Designing a minibinder against a Xanthomonas GajA/Old nuclease/RecF-like AAA domain protein

The target was an endonuclease GajA/Old nuclease/RecF-like AAA domain-containing protein from Xanthomonas, possibly just one domain of it.

Target sequence: MPTIERLILKNFKKFRDFDVSFDDKLNILAGGNEAGKSSILQAIDLALSSSRSKVEALGVETIFSAQAISEFLGGDRNVANLPVLHIEVYFKGLGDQEFDGRNNSLRRDGCGIRVSCLPMDEYTDEIKKALADKDGSFPFEFYEVRFRTFADSDLPPSSVPVITDKARG

Starting binder sequence: MKRILILSDVEPEKKDKEFFIELAKKYGADLAIFKVPNLNAENGKDYWVYLDGKAYPVTMDEAADLIIKYLKQ

Predicted complex (target, then binder):
Amino acid sequence: MPTIERLILKNFKKFRDFDVSFDDKLNILAGGNEAGKSSILQAIDLALSSSRSKVEALGVETIFSAQAISEFLGGDRNVANLPVLHIEVYFKGLGDQEFDGRNNSLRRDGCGIRVSCLPMDEYTDEIKKALADKDGSFPFEFYEVRFRTFADSDLPPSSVPVITDKARG
Amino acid sequence: MKRILILSDVEPEKKDKEFFIELAKKYGADLAIFKVPNLNAENGKDYWVYLDGKAYPVTMDEAADLIIKYLKQ
């Protein structure tokens, strides 16, 4: 039976840095108000959806940490320091080598999916121009959503990877 | 194609898994079931069921009813 064993979030909603192993006893339900648990459930759904359109419909700005954005805008506004969002879902017992690799925050062999929201390199000049305007809003329009496996392979953009327990008995 | 995502804190009973598999086959839906230890559904519930990107804490009976209604749409 495939298991989600770990979740890592960076700059996702209220979570600046979040790292939980589901094998450990966690105070997720006791420490989480409804917004915290709801955000964890949303992160899992977004990662497993493999749907850029689903993330785009929500709006990258709605899932990004407001604190991360505010700190960047209040600092030196250097494009090299633009915040990046990650959702990493770690699997056990998936049995698909396409998900196995080191493309993760732990930089170690694992099985999983990494969702990233990050600035598009081709728009670096446009981003610099937008950030030079101190009255301008954060340039989320130049951010892209990327779905990758830990093997650094593309996921199909139109569908969630169907990961089922195929055991018949 | 419609997708049913189910999260369970323990392995579902064989009977429940077979029911979900046969239901997904009947309506041509994709089915994904994952174990997530210690991410329990609310008290008295068995699963988190995702339909159209929204998660519902359900008993097995509620899951069956909810999924059938969703698949008949």

Every structure and outcome here is a computed prediction, and none was tested by experiment.

We begin with a candidate that carried the binder substitutions L7Q, F34Y and Y50F. It ranked far lower than its parent, the starting design. L7 had rested against target I44, whereas the polar glutamine only grazed target L41. Y34 kept target I4 and L48 but lost P2, F91 and I163. Without a hydroxyl, F50 could no longer hydrogen bond to the backbone of target L41. The starting design remained the parent.

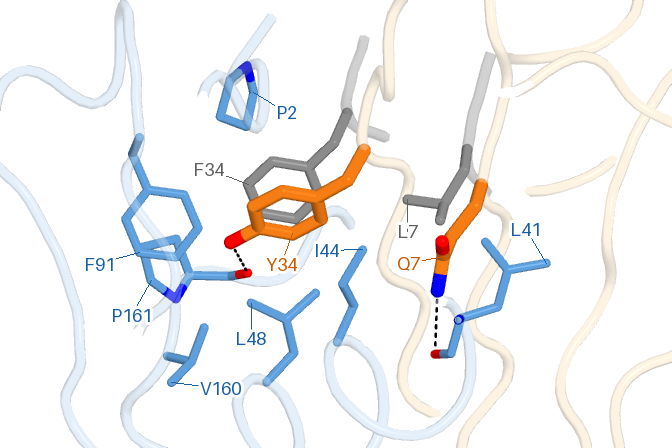
F34Y and L7Q near target L41, I44, L48 and F91, with old side chains gray, new ones orange and target residues blue. In every panel, a dashed line is a polar contact in that particular model; the text follows the consensus of the predictions, so the two can differ.

The next candidate combined K25F, F34Y and Y50F, and ranked higher. Here Y34 lay against target P2, I4, L48 and F91, and added a hydrogen bond to the backbone of P161. F50 still covered target L41 and D45, while position 25 traded a faint touch on target R168 for one on G169. Since two substitutions were shared with the previous candidate, L7Q looks like the earlier liability, although K25F may also have helped. This design became the parent.

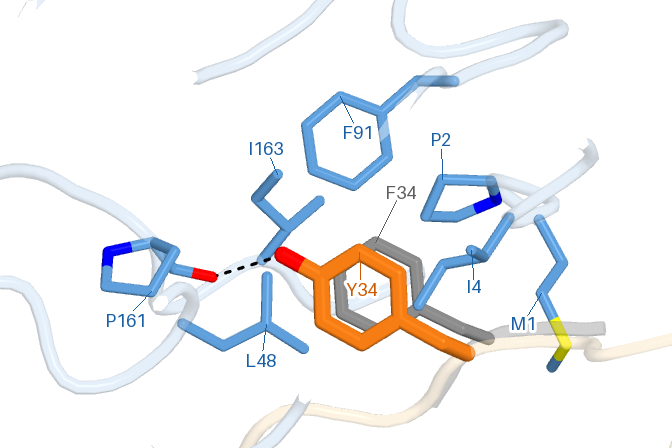
F34Y among target P2, I4, L48, F91 and P161.

With D30S, I33L and P37S, the predicted effect was strongly negative, and the binder could not be placed reliably. In the parent, D30 formed a salt bridge with target R168, I33 touched target M1, and P37 sat against target T3 and F22. Serine offers neither aspartate's charge nor proline's rigidity, so either loss could have mattered.

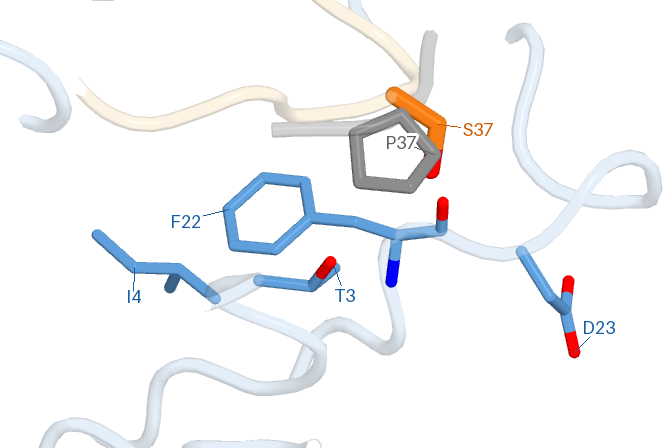
P37S near target T3 and F22, with the variant overlaid on the parent's pose.

R3K, F25Q and L31A together ranked much lower, and the binder shifted on the target. R3 had made a salt bridge with target D45 and a hydrogen bond to the backbone of L48. Lysine kept the charge but made neither interaction, so charge alone did not seem sufficient there. Q25 found no consistent partner, and A31 gave up leucine's contact with target T164.

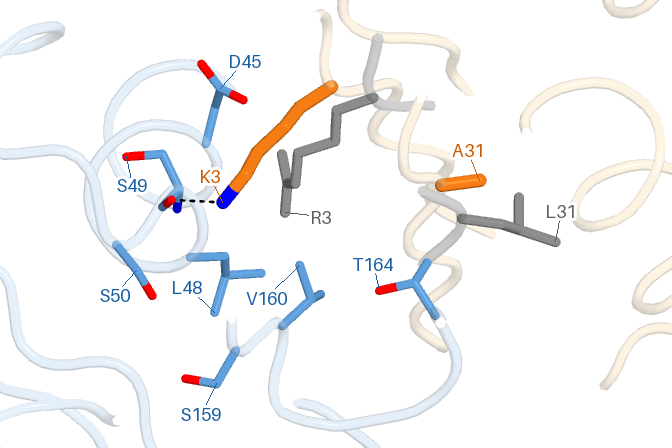
R3K and L31A with target D45, L48, S159, V160 and T164.

A candidate bearing A29W, V36T and N38V also fell far below the parent, with no dependable binding pose. V36 had nestled against target I4 and F22, and threonine would put a hydroxyl into that hydrophobic spot. The parent also had hydrogen bonds from the A29 backbone to target R168 and from N38 to the backbone of target F22, the latter beyond a valine side chain's ability.

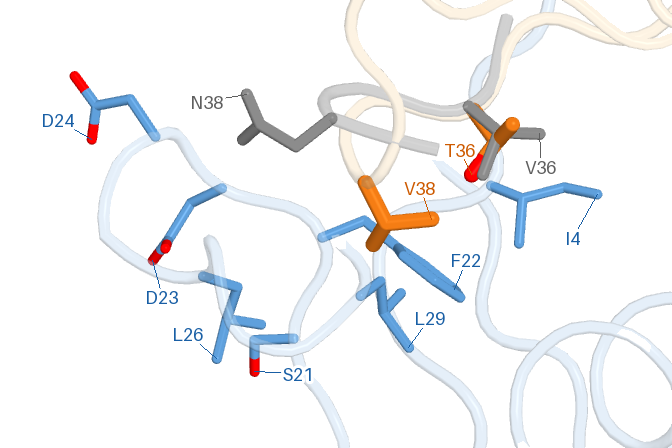
N38V and V36T near target I4, F22 and D24, superimposed on the parent's pose.

For F25L, N38F and F50Y, the predicted effect was large and negative. F38 spread across target F22, D23, D24 and K25, but gave up asparagine's hydrogen bond. L25 reached target T164, and Y50 recovered the bond to the backbone of target L41. Elsewhere the binder gained contacts with target I163 and T164, while its P12 left target M1. These contacts do not readily explain the drop, and show that added contact need not improve a design.

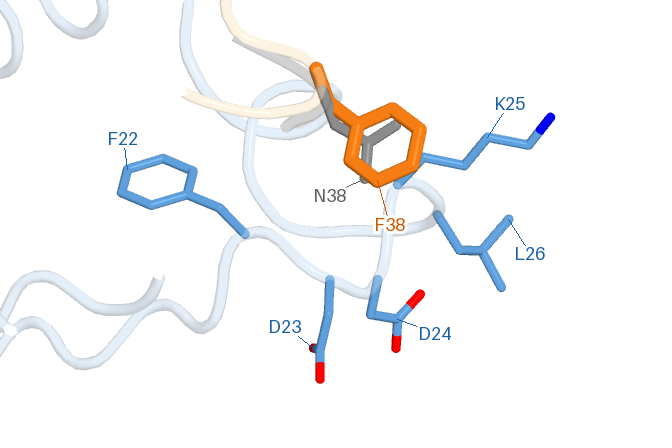
N38F beside target F22, D23, D24 and K25.

Then came L5K, E11F and G53Y, which ranked far lower and left the binder's position uncertain. L5 had lain against target D45 and L48, where a lysine might suit the acid but would bring charge next to the leucine. E11 had touched target M1. G53 only skimmed target D45 and K54, and its loop may have lacked room for tyrosine.

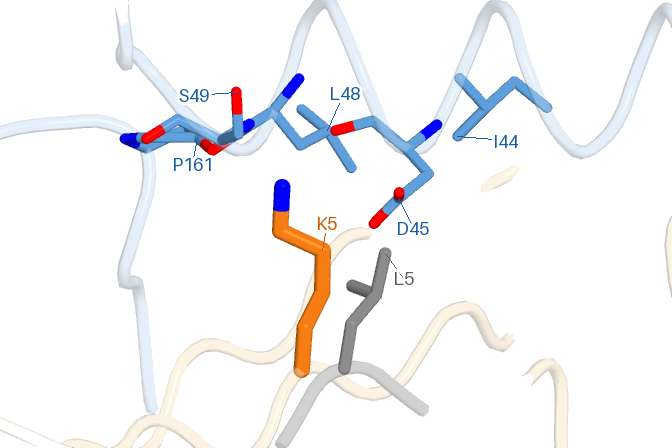
L5K near target D45 and L48, shown on the parent's pose.

Substituting R3S, E11K and L39N had a strongly negative predicted effect, and no trustworthy pose emerged. Serine is probably too short to reach target D45 as R3 did. E11K reversed a charge beside target M1, and L39N put a polar amide where leucine had met target L41.

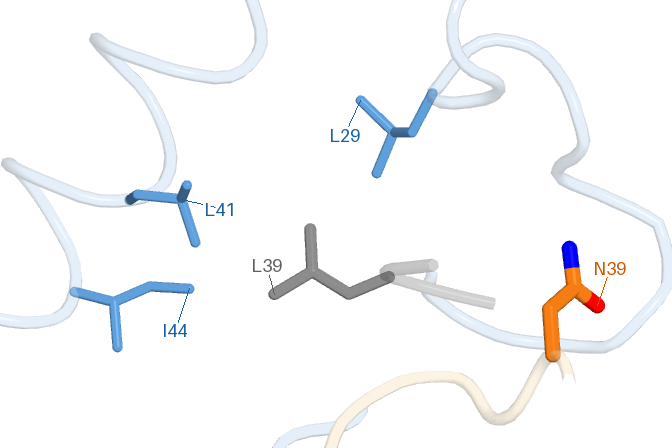
L39N near target L41, with the variant placed on the parent's pose.

The candidate with E11H, Y34F and F50H ranked far lower, again without a reliable placement. Y34F removed the hydroxyl available to the backbone of target P161, and F50H set a more polar ring against target L41. Because the starting design had docked with F34, that substitution alone seems unlikely to explain the lost pose.

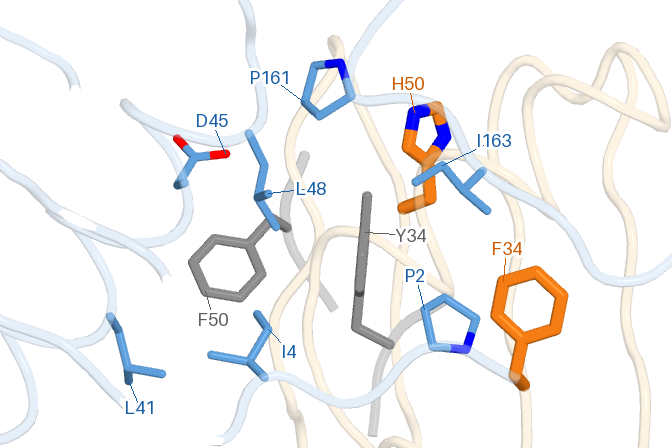
Y34F and F50H near target L41, D45, L48 and P161, overlaid on the parent's pose.

R3K, K35I and F50Y ranked lower, though by less than the preceding candidates. I35 preserved the backbone hydrogen bonds to target P2 and I4, the pairing typical of neighboring strands, and touched M1 as well as T3. Y50 regained its bond to target L41. But K3 again missed target D45, and binder P12 lost target M1, either of which may have outweighed those gains.

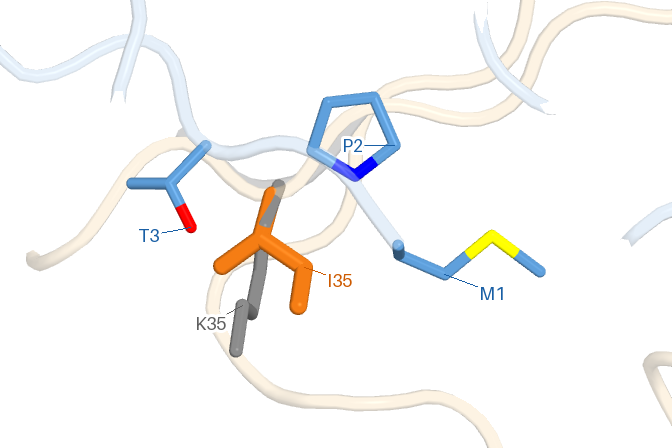
K35I alongside target M1, P2 and T3.

With A29S, G53R and A55L, the predicted effect was sharply negative and the docking was unresolved. A29 had bonded to target R168 through its backbone, which serine could in principle retain. G53 and A55 had only brushed the target, near D45 and L41 respectively. Enlarging both may have crowded the interface or strained the binder's turn.

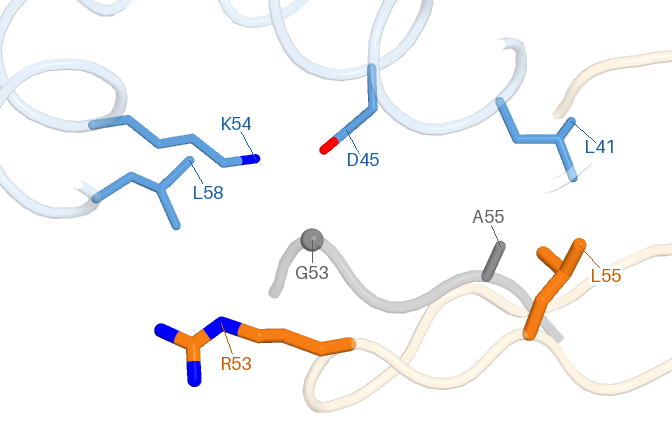
G53R and A55L near target L41, D45 and K54, superimposed on the parent's pose.

A candidate combining R3V, D30R and Y34F ranked well below the parent, and its pose moved. V3 made no lasting target contact. R30 still touched target V162, but the salt bridge with R168 was gone, as expected when two positive charges meet. F34 kept its hydrophobic neighbors and lost the bond to target P161. Each substitution thus removed a polar interaction, and their costs cannot be separated.

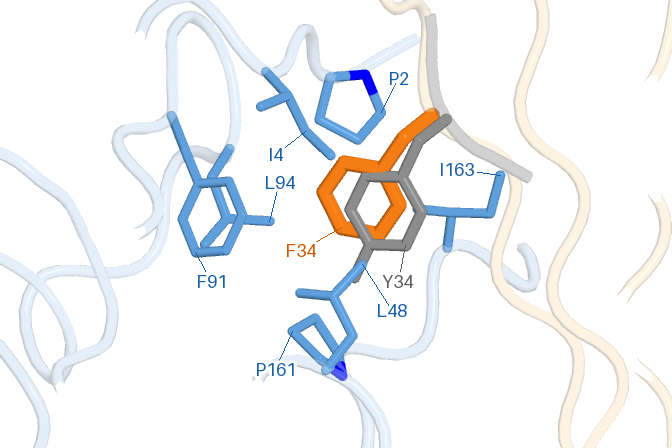
Y34F among target P2, I4, L48, F91 and P161.

K17Y, A32I and K35H had a large negative predicted effect. Y17 touched target M1 as lysine had, and I32 settled against target V162, which alanine had only grazed. H35 kept the strand pairing and added a hydrogen bond to target T3. Nothing in these contacts accounts for the result.

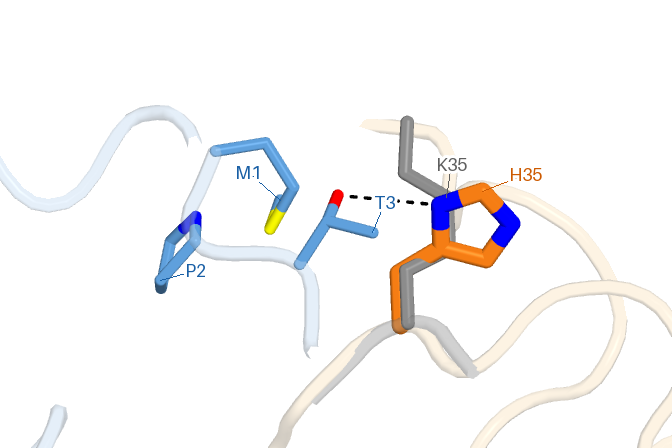
K35H beside target M1, P2 and T3.

The combination of A32K, V36Y and A55S ranked far lower and yielded no credible pose. Tyrosine may have been too large for the space V36 occupied against target I4 and F22. K32 also introduced a long, charged side chain near target P161, V162 and I163, and S55 added polarity beside target L41.

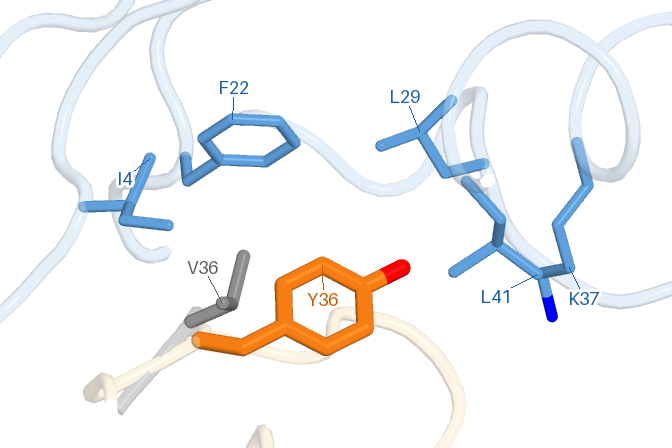
V36Y near target I4 and F22, shown on the parent's pose.

For K35E, P37V and N38Q, the predicted effect was again strongly negative, with the binder's placement in doubt. All lay in the stretch running along target P2, T3, I4 and F22. Valine would loosen a loop that proline had constrained, and the longer glutamine might misplace the amide that bonded to target F22. The charge reversal at position 35 could also have contributed.

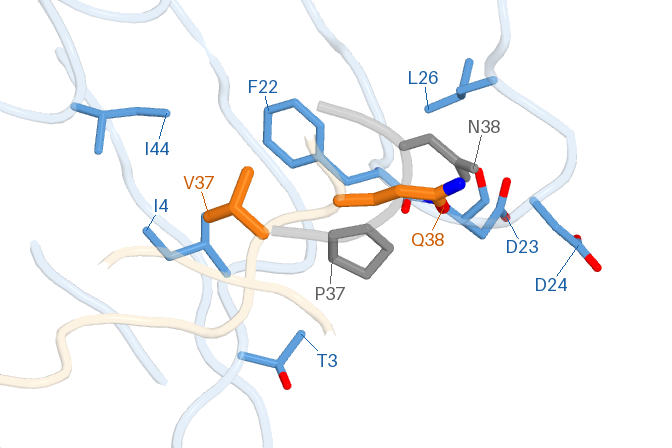
N38Q and P37V near target T3, F22 and D24, overlaid on the parent's pose.

L7G, A32Y and F50Y ranked much lower, and the model settled on no convincing arrangement. Glycine removed the side chain that met target I44 and tends to weaken a strand. Y32 added bulk near target V162, making this another enlargement of A32 to accompany a steep fall. Y50 had docked in other designs, so it seems the least likely cause of the lost pose.

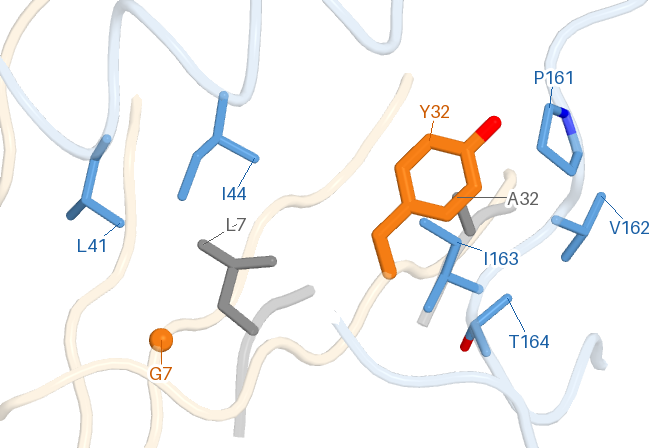
A32Y and L7G with target L41, I44, V162 and I163.

The candidate with R3W, L7V and F50L ranked higher. W3 replaced the salt bridge with a hydrogen bond to target D45 and lay against L48 and S49. Tryptophan offers both a donor and a broad nonpolar face, which plausibly suits an acid beside a leucine. V7 touched target L41 instead of I44, and L50 maintained the contacts with target L41 and D45. Binder A55 also closed onto target L41, and binder M1 met target R168. No substitution can take sole credit, and all were kept.

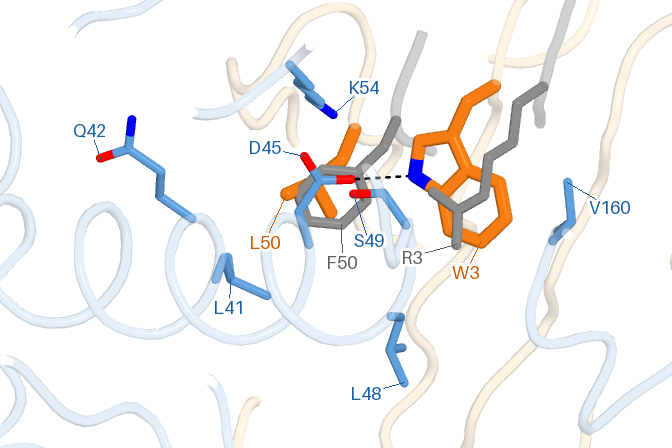
R3W and F50L with target L41, D45, L48 and S49.

That candidate was the best overall. It differed from the start by R3W, L7V, K25F, F34Y and Y50L, ranked higher than the start, and had a confidently predicted interface.

Final binder sequence: MKWILIVSDVEPEKKDKEFFIELAFKYGADLAIYKVPNLNAENGKDYWVLLDGKAYPVTMDEAADLIIKYLKQ

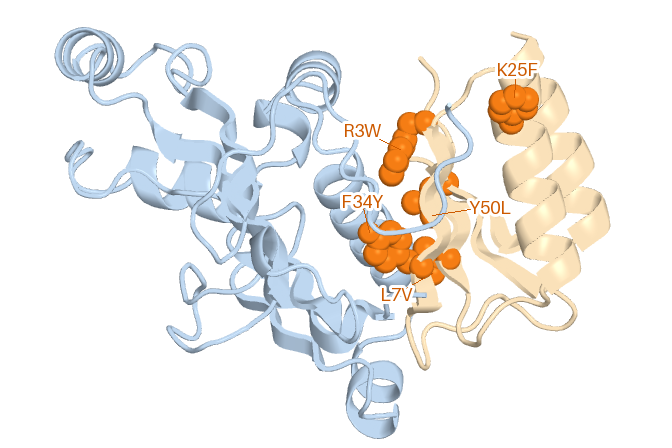
The final complex, with the target pale blue, the binder pale orange and side chains that differ from the start as orange spheres.

So what does this target want? Since substitutions always came in groups, each preference is an inference. The predictions favored a binder strand paired with the target's first strand, through backbone hydrogen bonds from position 35 to target P2 and I4. Around it they favored an aromatic Y34 against target P2, I4, L48 and F91, and a compact, hydrophobic V36 against target I4 and F22. The bond from Y34 to target P161 did not appear in the final model, so it may be dispensable. P37 and N38 carried the interface on to target F22.

Along the target helix bearing L41, D45 and L48, the predictions favored nonpolar side chains at binder positions 5, 7, 39 and 50, where leucine served without tyrosine's hydrogen bond. At position 3 they favored a large residue able to hydrogen bond with target D45, as tryptophan and arginine did. At the edge, they favored the acidic D30 opposite target R168, with F25 nearby against target A167.

They disfavored candidates that put lysine or small residues at position 3, brought polar groups into the hydrophobic contacts, enlarged A32 or G53, or replaced D30, V36, P37 or N38.